User: What chemical problem does this site on an Abi family protein from Gammaproteobacteria pose for a 91-residue minibinder?

Target: MKFTKSPLTIEQQICLLKDRGMAIEDEALAAHYLKHLNYYRLCAYWLPFEQDHANHHFRDGTSFQAVLNLYIFDRELRLLCLIPSI

Starting binder: SSEEERIDAKVKRIMKKIRRLLKSLKDEKLFEAYYKHILYITIDITKESKNPKLYKKVKKAVKDFFKKQAKENGYDEEEVKKTIKEVFGDD

The two are predicted to dock like this:
Amino acid sequence: MKFTKSPLTIEQQICLLKDRGMAIEDEALAAHYLKHLNYYRLCAYWLPFEQDHANHHFRDGTSFQAVLNLYIFDRELRLLCLIPSI
Amino acid sequence: SSEEERIDAKVKRIMKKIRRLLKSLKDEKLFEAYYKHILYITIDITKESKNPKLYKKVKKAVKDFFKKQAKENGYDEEEVKKTIKEVFGDD
């Protein structure tokens, strides 16, 4: 899936996520991952924390770190299970 | 056998990663969303590995672990049991 709007700057993406209820304690870390993985790819990992489809507000307690931890878990598990060990 | 030992080692490593992920969760209000996503990621990847022995052992380990987590943390044990059935397709 692709965004249909003009691209947001990294700072705008962070502001949007915070406005939707995501706690972002380390904004430099968030900027790093949004820049290098992009908004669309990370979106798959925060969708489970959205309360409703209309407003896209996050469940209480949702943080960027929790979303990032799910992404990292997915990557680590794929390396463990799908890629031959050295 | 050597194959079984390698599979058991992978199961242990997978469970270690799951425990570490859950320890990072600071707000128990997220537990339902978090554990369901962990289950789907885990099942998808172990199925993709096309290793039936790995899948079977991971399935048992994950089911036992999350049932225990629900009990120890006072979560709805029947809801967790239902979710596990949905993810793994069990009766």
């Amino acid at each position: 899936m692709k965004f249909t709007k003009s691209p947001l700057t990294i700072e705008q993406q962070i502001c949007l996520l915070k406005d939707r209820g995501m706690a972002i304690e380390d904004e430099a870390l968030a900027a790093h991952y949004l820049k290098h993985l992009n908004y669309y790819r990370l979106c798959a990992y925060w969708l489970p924390f959205e309360q409703d489809h209309a407003n896209h507000h996050f469940r209480d307690g949702t943080s960027f770190q929790a979303v990032l931890n799910l992404y990292i878990f997915d990557r680590e598990l794929r390396l463990l299970c799908l890629i031959p060990s050295i | 056998s050597s194959e079984e030992e390698r599979i058991d080692a992978k199961v242990k490593r997978i469970m270690k990663k799951i425990r570490r992920l859950l320890k990072s969760l600071k707000d128990e209000k997220l537990f339902e969303a978090y554990y369901k996503h962990i289950l789907y990621i885990t099942i998808d990847i172990t199925k993709e590995s096309k290793n039936p022995k790995l899948y079977k052992k991971v399935k048992k380990a994950v089911k036992d672990f999350f049932k225990k987590q629900a009990k120890e943390n006072g979560y709805d044990e029947e809801e967790v049991k239902k979710t596990i059935k949905e993810v793994f397709g069990d009766d």

Model: The binder must cover a largely hydrophobic helical surface while accommodating the charges scattered across it. Its first two helices lie against target residues including Phe49, Leu70, Phe73, Leu77 and Leu80, with Asp74, Glu76 and Arg78 among them. All structures and binding outcomes here are computed, with no experiment behind them.

User: If the binder carried Leu21Tyr and Ile41Val, would it bind more strongly?

Model: No, predicted binding weakens. Tyr21 adds the target's Leu70 to its neighbours Asn69 and Phe73, and Val41 stays against target Phe73 and Asp74. However, binder Tyr34 loses its backbone hydrogen bond with target Ala66. The larger ring may crowd that region, though neither replacement is tested alone.

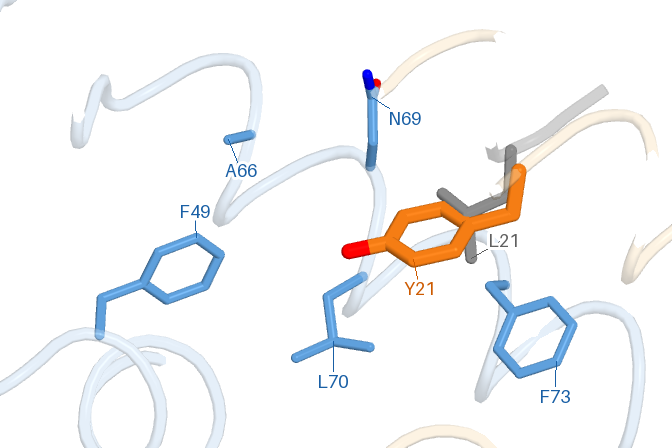
Leu21Tyr near target Asn69, Leu70 and Phe73, with the old side chain gray, the new one orange and target residues blue. Only one of the repeated predictions is pictured each time, with dashes for its possible hydrogen bonds; the description keeps to bonds found in a majority of the models.

User: Consider Tyr34Phe with Ile41Asp. Does the pair raise, lower or preserve binding?

Model: It preserves it, in the prediction. Phe34 still covers target Phe49, Ala66 and Leu70, without the hydroxyl that bonds to Ala66. Asp41 leaves target Phe73 and sits near the like-charged Asp74. That looks unfavorable, and the contacts don't establish why it is tolerated.

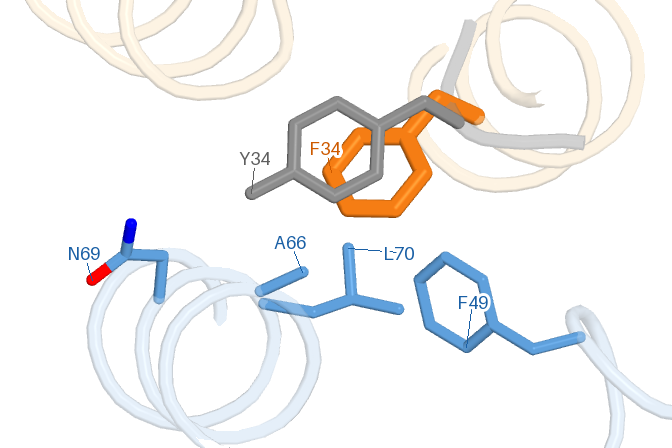
Tyr34Phe beside target Phe49, Ala66 and Leu70.

User: Is binding preserved in the Ala33Gln, Tyr34Phe variant?

Model: Yes, predicted binding is essentially preserved. Gln33 meets target Phe49 and Arg59 just as alanine does. Phe34 again gives up only the hydrogen bond, suggesting that the starting design can spare it.

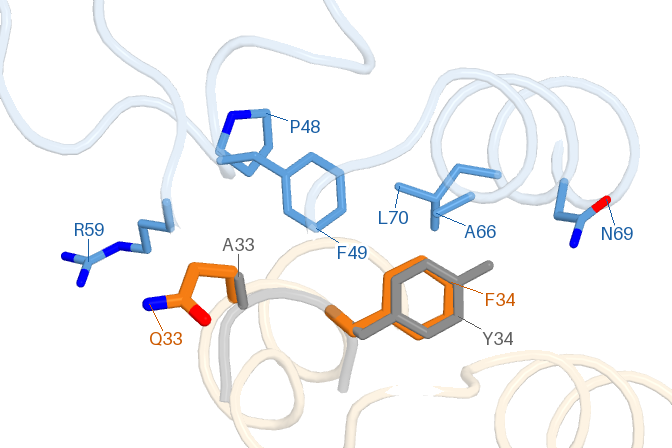
Ala33Gln and Tyr34Phe around target Phe49, Arg59, Ala66 and Leu70.

User: What do Ile18Phe and Leu30Ile do to affinity?

Model: They reduce the predicted affinity. Phe18 gains no partner beyond target Phe73, while Ile30 keeps target Phe49 and Gly61 but lets go of Thr62. Binder Ile14 also loses target Leu77 and Cys81, so the new shapes may seat the helices less well.

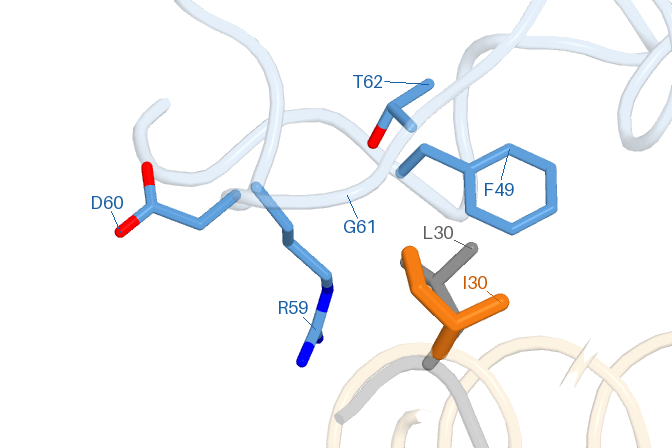
Leu30Ile by target Phe49, Gly61 and Thr62.

User: Do Lys10Trp and Glu48Trp reduce binding?

Model: Yes, they are predicted to. Trp10, like the lysine, only grazes target Leu80. Trp48 stays against target Leu82 but cannot form glutamate's salt bridge with Arg78. The variant seems to surrender a charge pair for bulk that finds little to cover.

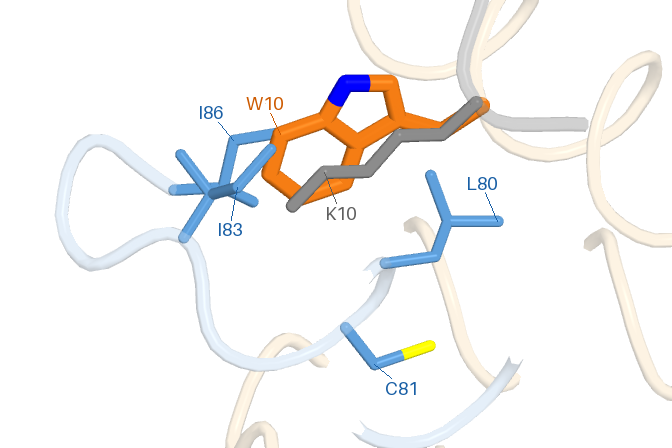
Lys10Trp near target Leu80 and Cys81.

User: Do Lys17Asp and Thr42Ile improve binding?

Model: No, the pair is computed to be roughly neutral. The short, acidic Asp17 retains target Phe73 but loses Leu80 and the salt bridge to Glu76. Ile42 reaches target Phe73 as well as Leu77, which may compensate.

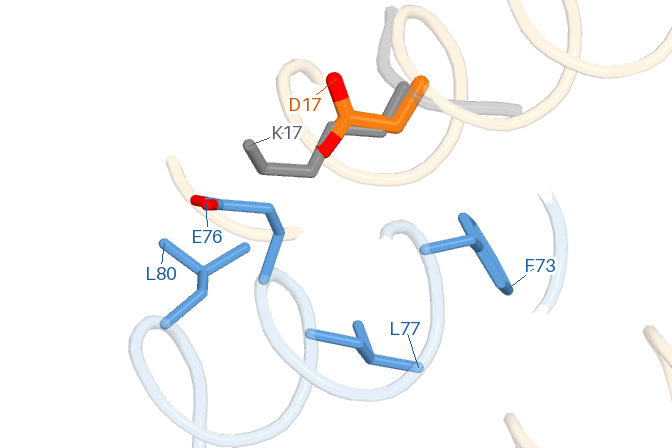
Lys17Asp facing target Phe73, Glu76 and Leu80.

User: With Arg20Lys and Tyr34Gln, would binding get stronger?

Model: No, it is expected to stay about the same. Neither residue at binder position 20 holds a steady contact. Gln34 leaves target Ala66 and Leu70 but keeps Phe49 and hydrogen-bonds to the Pro48 backbone, perhaps an adequate substitute.

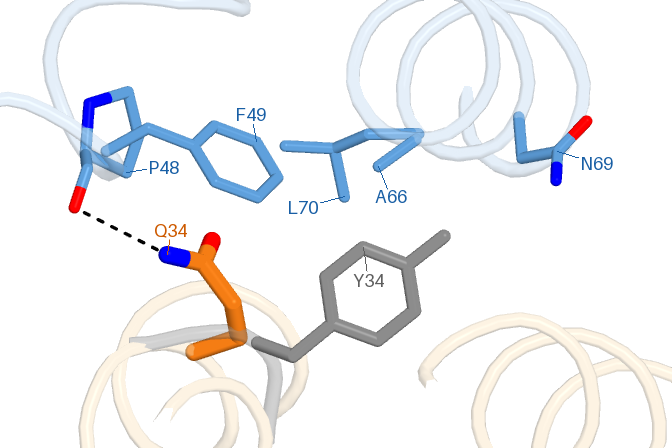
Tyr34Gln among target Pro48, Phe49, Ala66 and Leu70.

User: Take Ser24His with Leu54Asn. Is binding raised, lowered or preserved?

Model: It is lowered in the model. His24 loses serine's hydrogen bond to target Asn69. Asn54, in the third helix, bonds to the target's Leu80 backbone, where leucine merely brushes Cys81. The binder also shifts, pulling its Ile14 off target Leu77 and Cys81, which may outweigh the new bond.

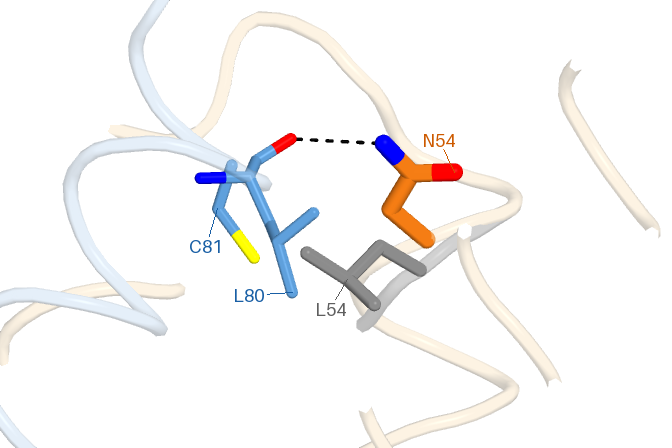
Leu54Asn near target Leu80 and Cys81, with the old binder laid onto the new pose.

User: Does the Arg20Lys, Asp27Arg variant preserve binding?

Model: Yes, predicted binding holds. Position 20 again has no steady partner. Asp27, in a binder loop, only skims target Asp60 and Gly61, and Arg27 makes no lasting contact, so the reversed charge apparently goes unused.

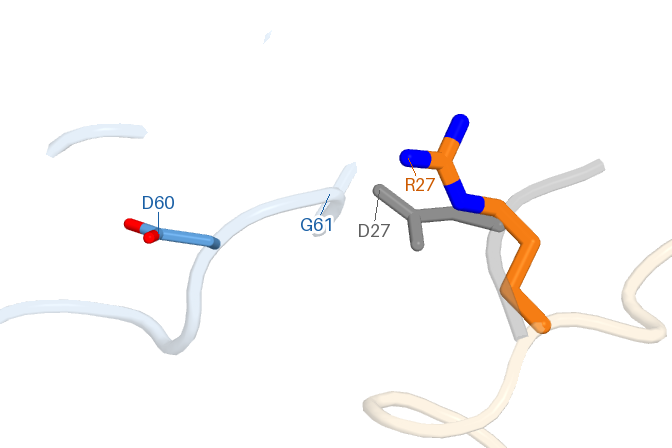
Asp27Arg near target Asp60 and Gly61.

User: How do Arg13Met and Ile38Thr affect affinity?

Model: They leave the computed affinity about where it is. Met13 rests against target Leu80 as arginine does, and Thr38 keeps isoleucine's contact with target Phe73. These contacts seem to tolerate some change in polarity.

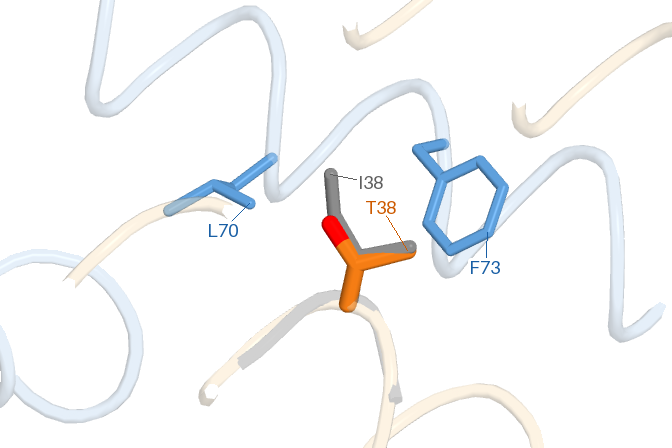
Ile38Thr beside target Leu70 and Phe73.

User: Do Leu30Phe and Ile45Val weaken binding?

Model: No, they increase predicted binding, and this variant becomes the running best. Phe30 keeps target Phe49, Gly61 and Thr62 and extends to Arg59 and Ala66. The smaller Val45 retains target Leu77, Arg78, Cys81 and Leu82, while binder Ser49 gains Cys81. The broad ring plausibly fills the space by the target loop better, but the credit belongs to the pair.

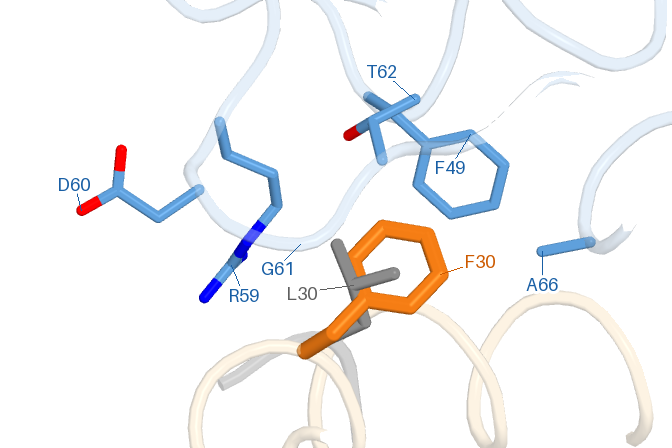
Leu30Phe against target Phe49, Arg59, Gly61, Thr62 and Ala66.

User: On that running best, do Leu21Ala and Tyr34Lys improve binding?

Model: No, they make predicted binding far worse. Ala21 keeps target Phe73 but no longer reaches Asn69. Lys34 has no steady contact, abandoning target Phe49, Ala66 and Leu70. Shrinking one side chain and charging another probably leaves this hydrophobic patch poorly covered.

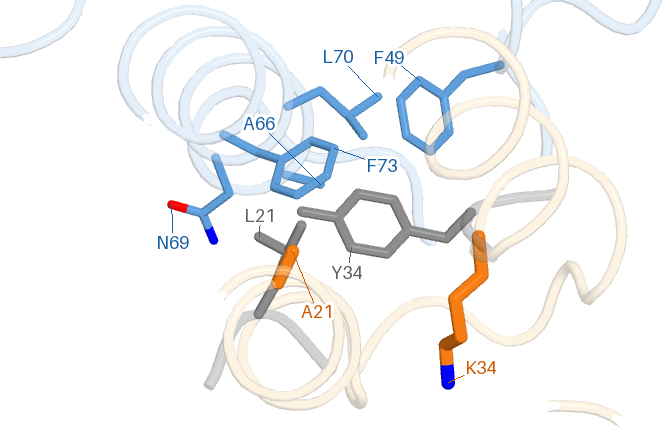
Leu21Ala and Tyr34Lys around target Phe49, Ala66, Asn69, Leu70 and Phe73.

User: If the running best carried Ile14Leu and Ser49His, would binding strengthen?

Model: No, it is predicted to weaken sharply. Leu14 touches target Glu76 instead of Leu77 and Leu80, and His49 loses serine's contact with target Cys81. Binder Lys17 and Leu21 also come off target Phe73, suggesting that the altered shapes unseat the first helix.

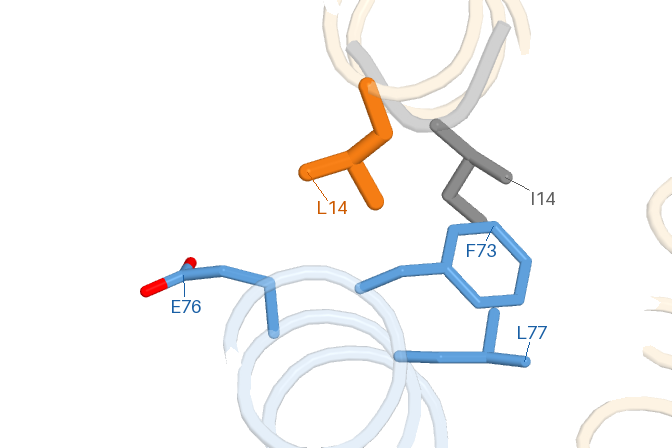
Ile14Leu near target Phe73, Glu76 and Leu77, with the old binder laid onto the new pose.

User: Consider Lys17Met with His37Arg. Does binding rise, fall or hold?

Model: It rises in the prediction, making this the running best, with Phe30 and Val45 retained. Met17 gives up the salt bridge to target Glu76 but still touches it and Phe73, and adds Leu77. Arg37 adds target Phe49 to Pro48 and Leu70. Both may help by laying long, flexible chains over hydrophobic surface, though their shares are unresolved.

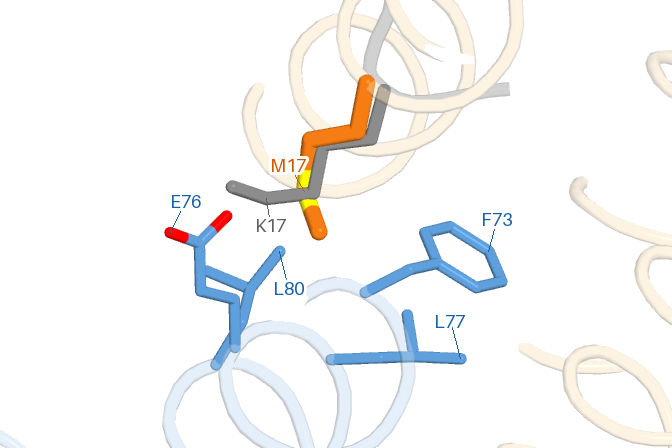
Lys17Met against target Phe73, Glu76 and Leu77.

User: Is binding preserved when Ile18Ala and Tyr34Gln are added?

Model: No, predicted binding is greatly reduced. Ala18 still touches target Phe73, with less bulk. Gln34 trades target Ala66 and Leu70 for Phe49, this time without bonding to Pro48. Since glutamine is tolerated earlier, the cause may be Ala18, the changed surroundings or both.

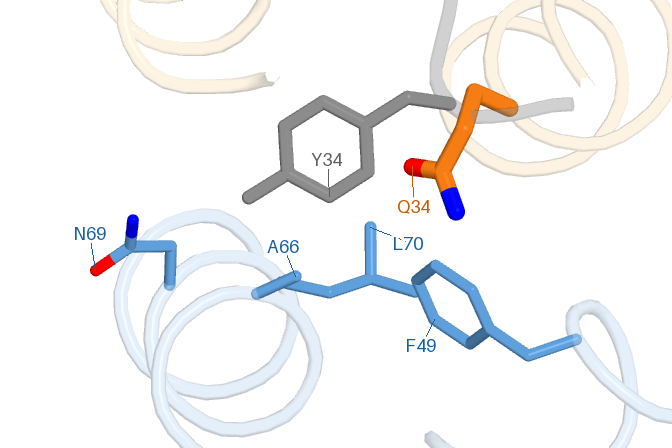
Tyr34Gln near target Phe49, Ala66 and Leu70.

User: What do Arg13Trp and Ile41Tyr do to affinity?

Model: They cut the expected affinity steeply. Trp13 keeps target Leu80. Tyr41 leaves target Phe73, meets Leu77 and hydrogen-bonds to Asp74 and Arg78. Farther away, binder Lys26 loses its salt bridge to target Glu25, and binder Asp27 leaves target Gly61. The added bulk may disturb the fit despite the new hydrogen bonds.

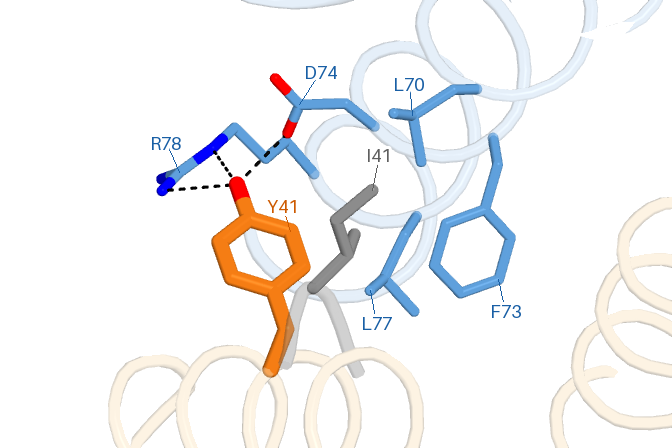
Ile41Tyr among target Phe73, Asp74, Leu77 and Arg78.

User: Do Tyr34Trp and Glu48Asn reduce binding?

Model: Yes, by a large predicted margin. Trp34 adds target Phe49 to Ala66 and Leu70 but loses the backbone hydrogen bond. Asn48 forfeits the salt bridge to target Arg78 and scarcely reaches Leu82. Binder Lys26 and Asp27 again lose their partners. The missing charge may matter, as with Glu48Trp, but neither variant isolates it.

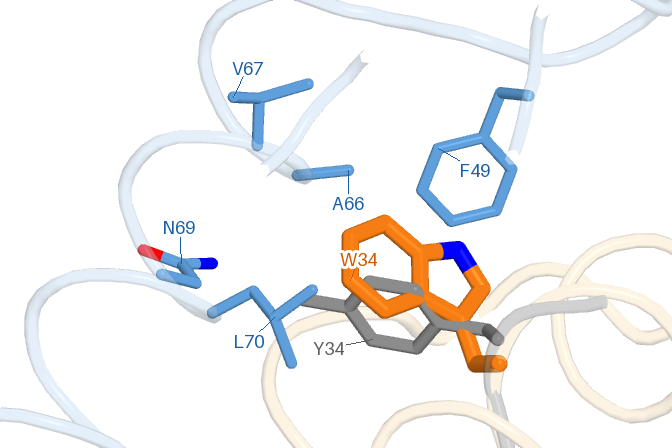
Tyr34Trp against target Phe49, Ala66 and Leu70.

User: Which design is best overall?

Model: The one carrying Lys17Met, Leu30Phe, His37Arg and Ile45Val. Its predicted binding is far better than the starting design's, and its interface is modelled with confidence.

Final binder: SSEEERIDAKVKRIMKMIRRLLKSLKDEKFFEAYYKRILYITIDVTKESKNPKLYKKVKKAVKDFFKKQAKENGYDEEEVKKTIKEVFGDD

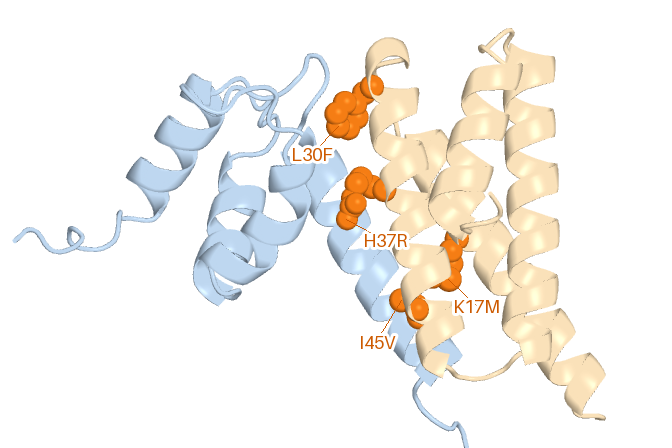
The final complex, with the target pale blue, the binder pale orange and side chains that differ from the start as orange spheres.

User: What does this target want from a binder?

Model: The predictions favor close-fitting nonpolar coverage, with the caution that every replacement is judged in a pair. Binder Ile14, Met17, Ile18 and Leu21 cover the target's Phe73, Leu77 and Leu80 stretch, joined by Ile41 and a compact Val45 on the second helix. Near target Phe49, the favored combination is an aromatic ring at binder position 30 and a long arginine at 37. Tyr34 covers target Ala66 and Leu70, although phenylalanine or glutamine can serve in the starting design.

At the edges, the predictions favor keeping binder Glu48 opposite target Arg78, and small serines at 24 and 49 by target Asn69 and Cys81. They disfavor the pairs that put large rings at binder positions 18, 21 or 41, cut 18 or 21 down to alanine, place lysine or tryptophan at 34, or swap Ile14 for leucine. A new hydrogen bond is a poor bargain when the surrounding fit is lost.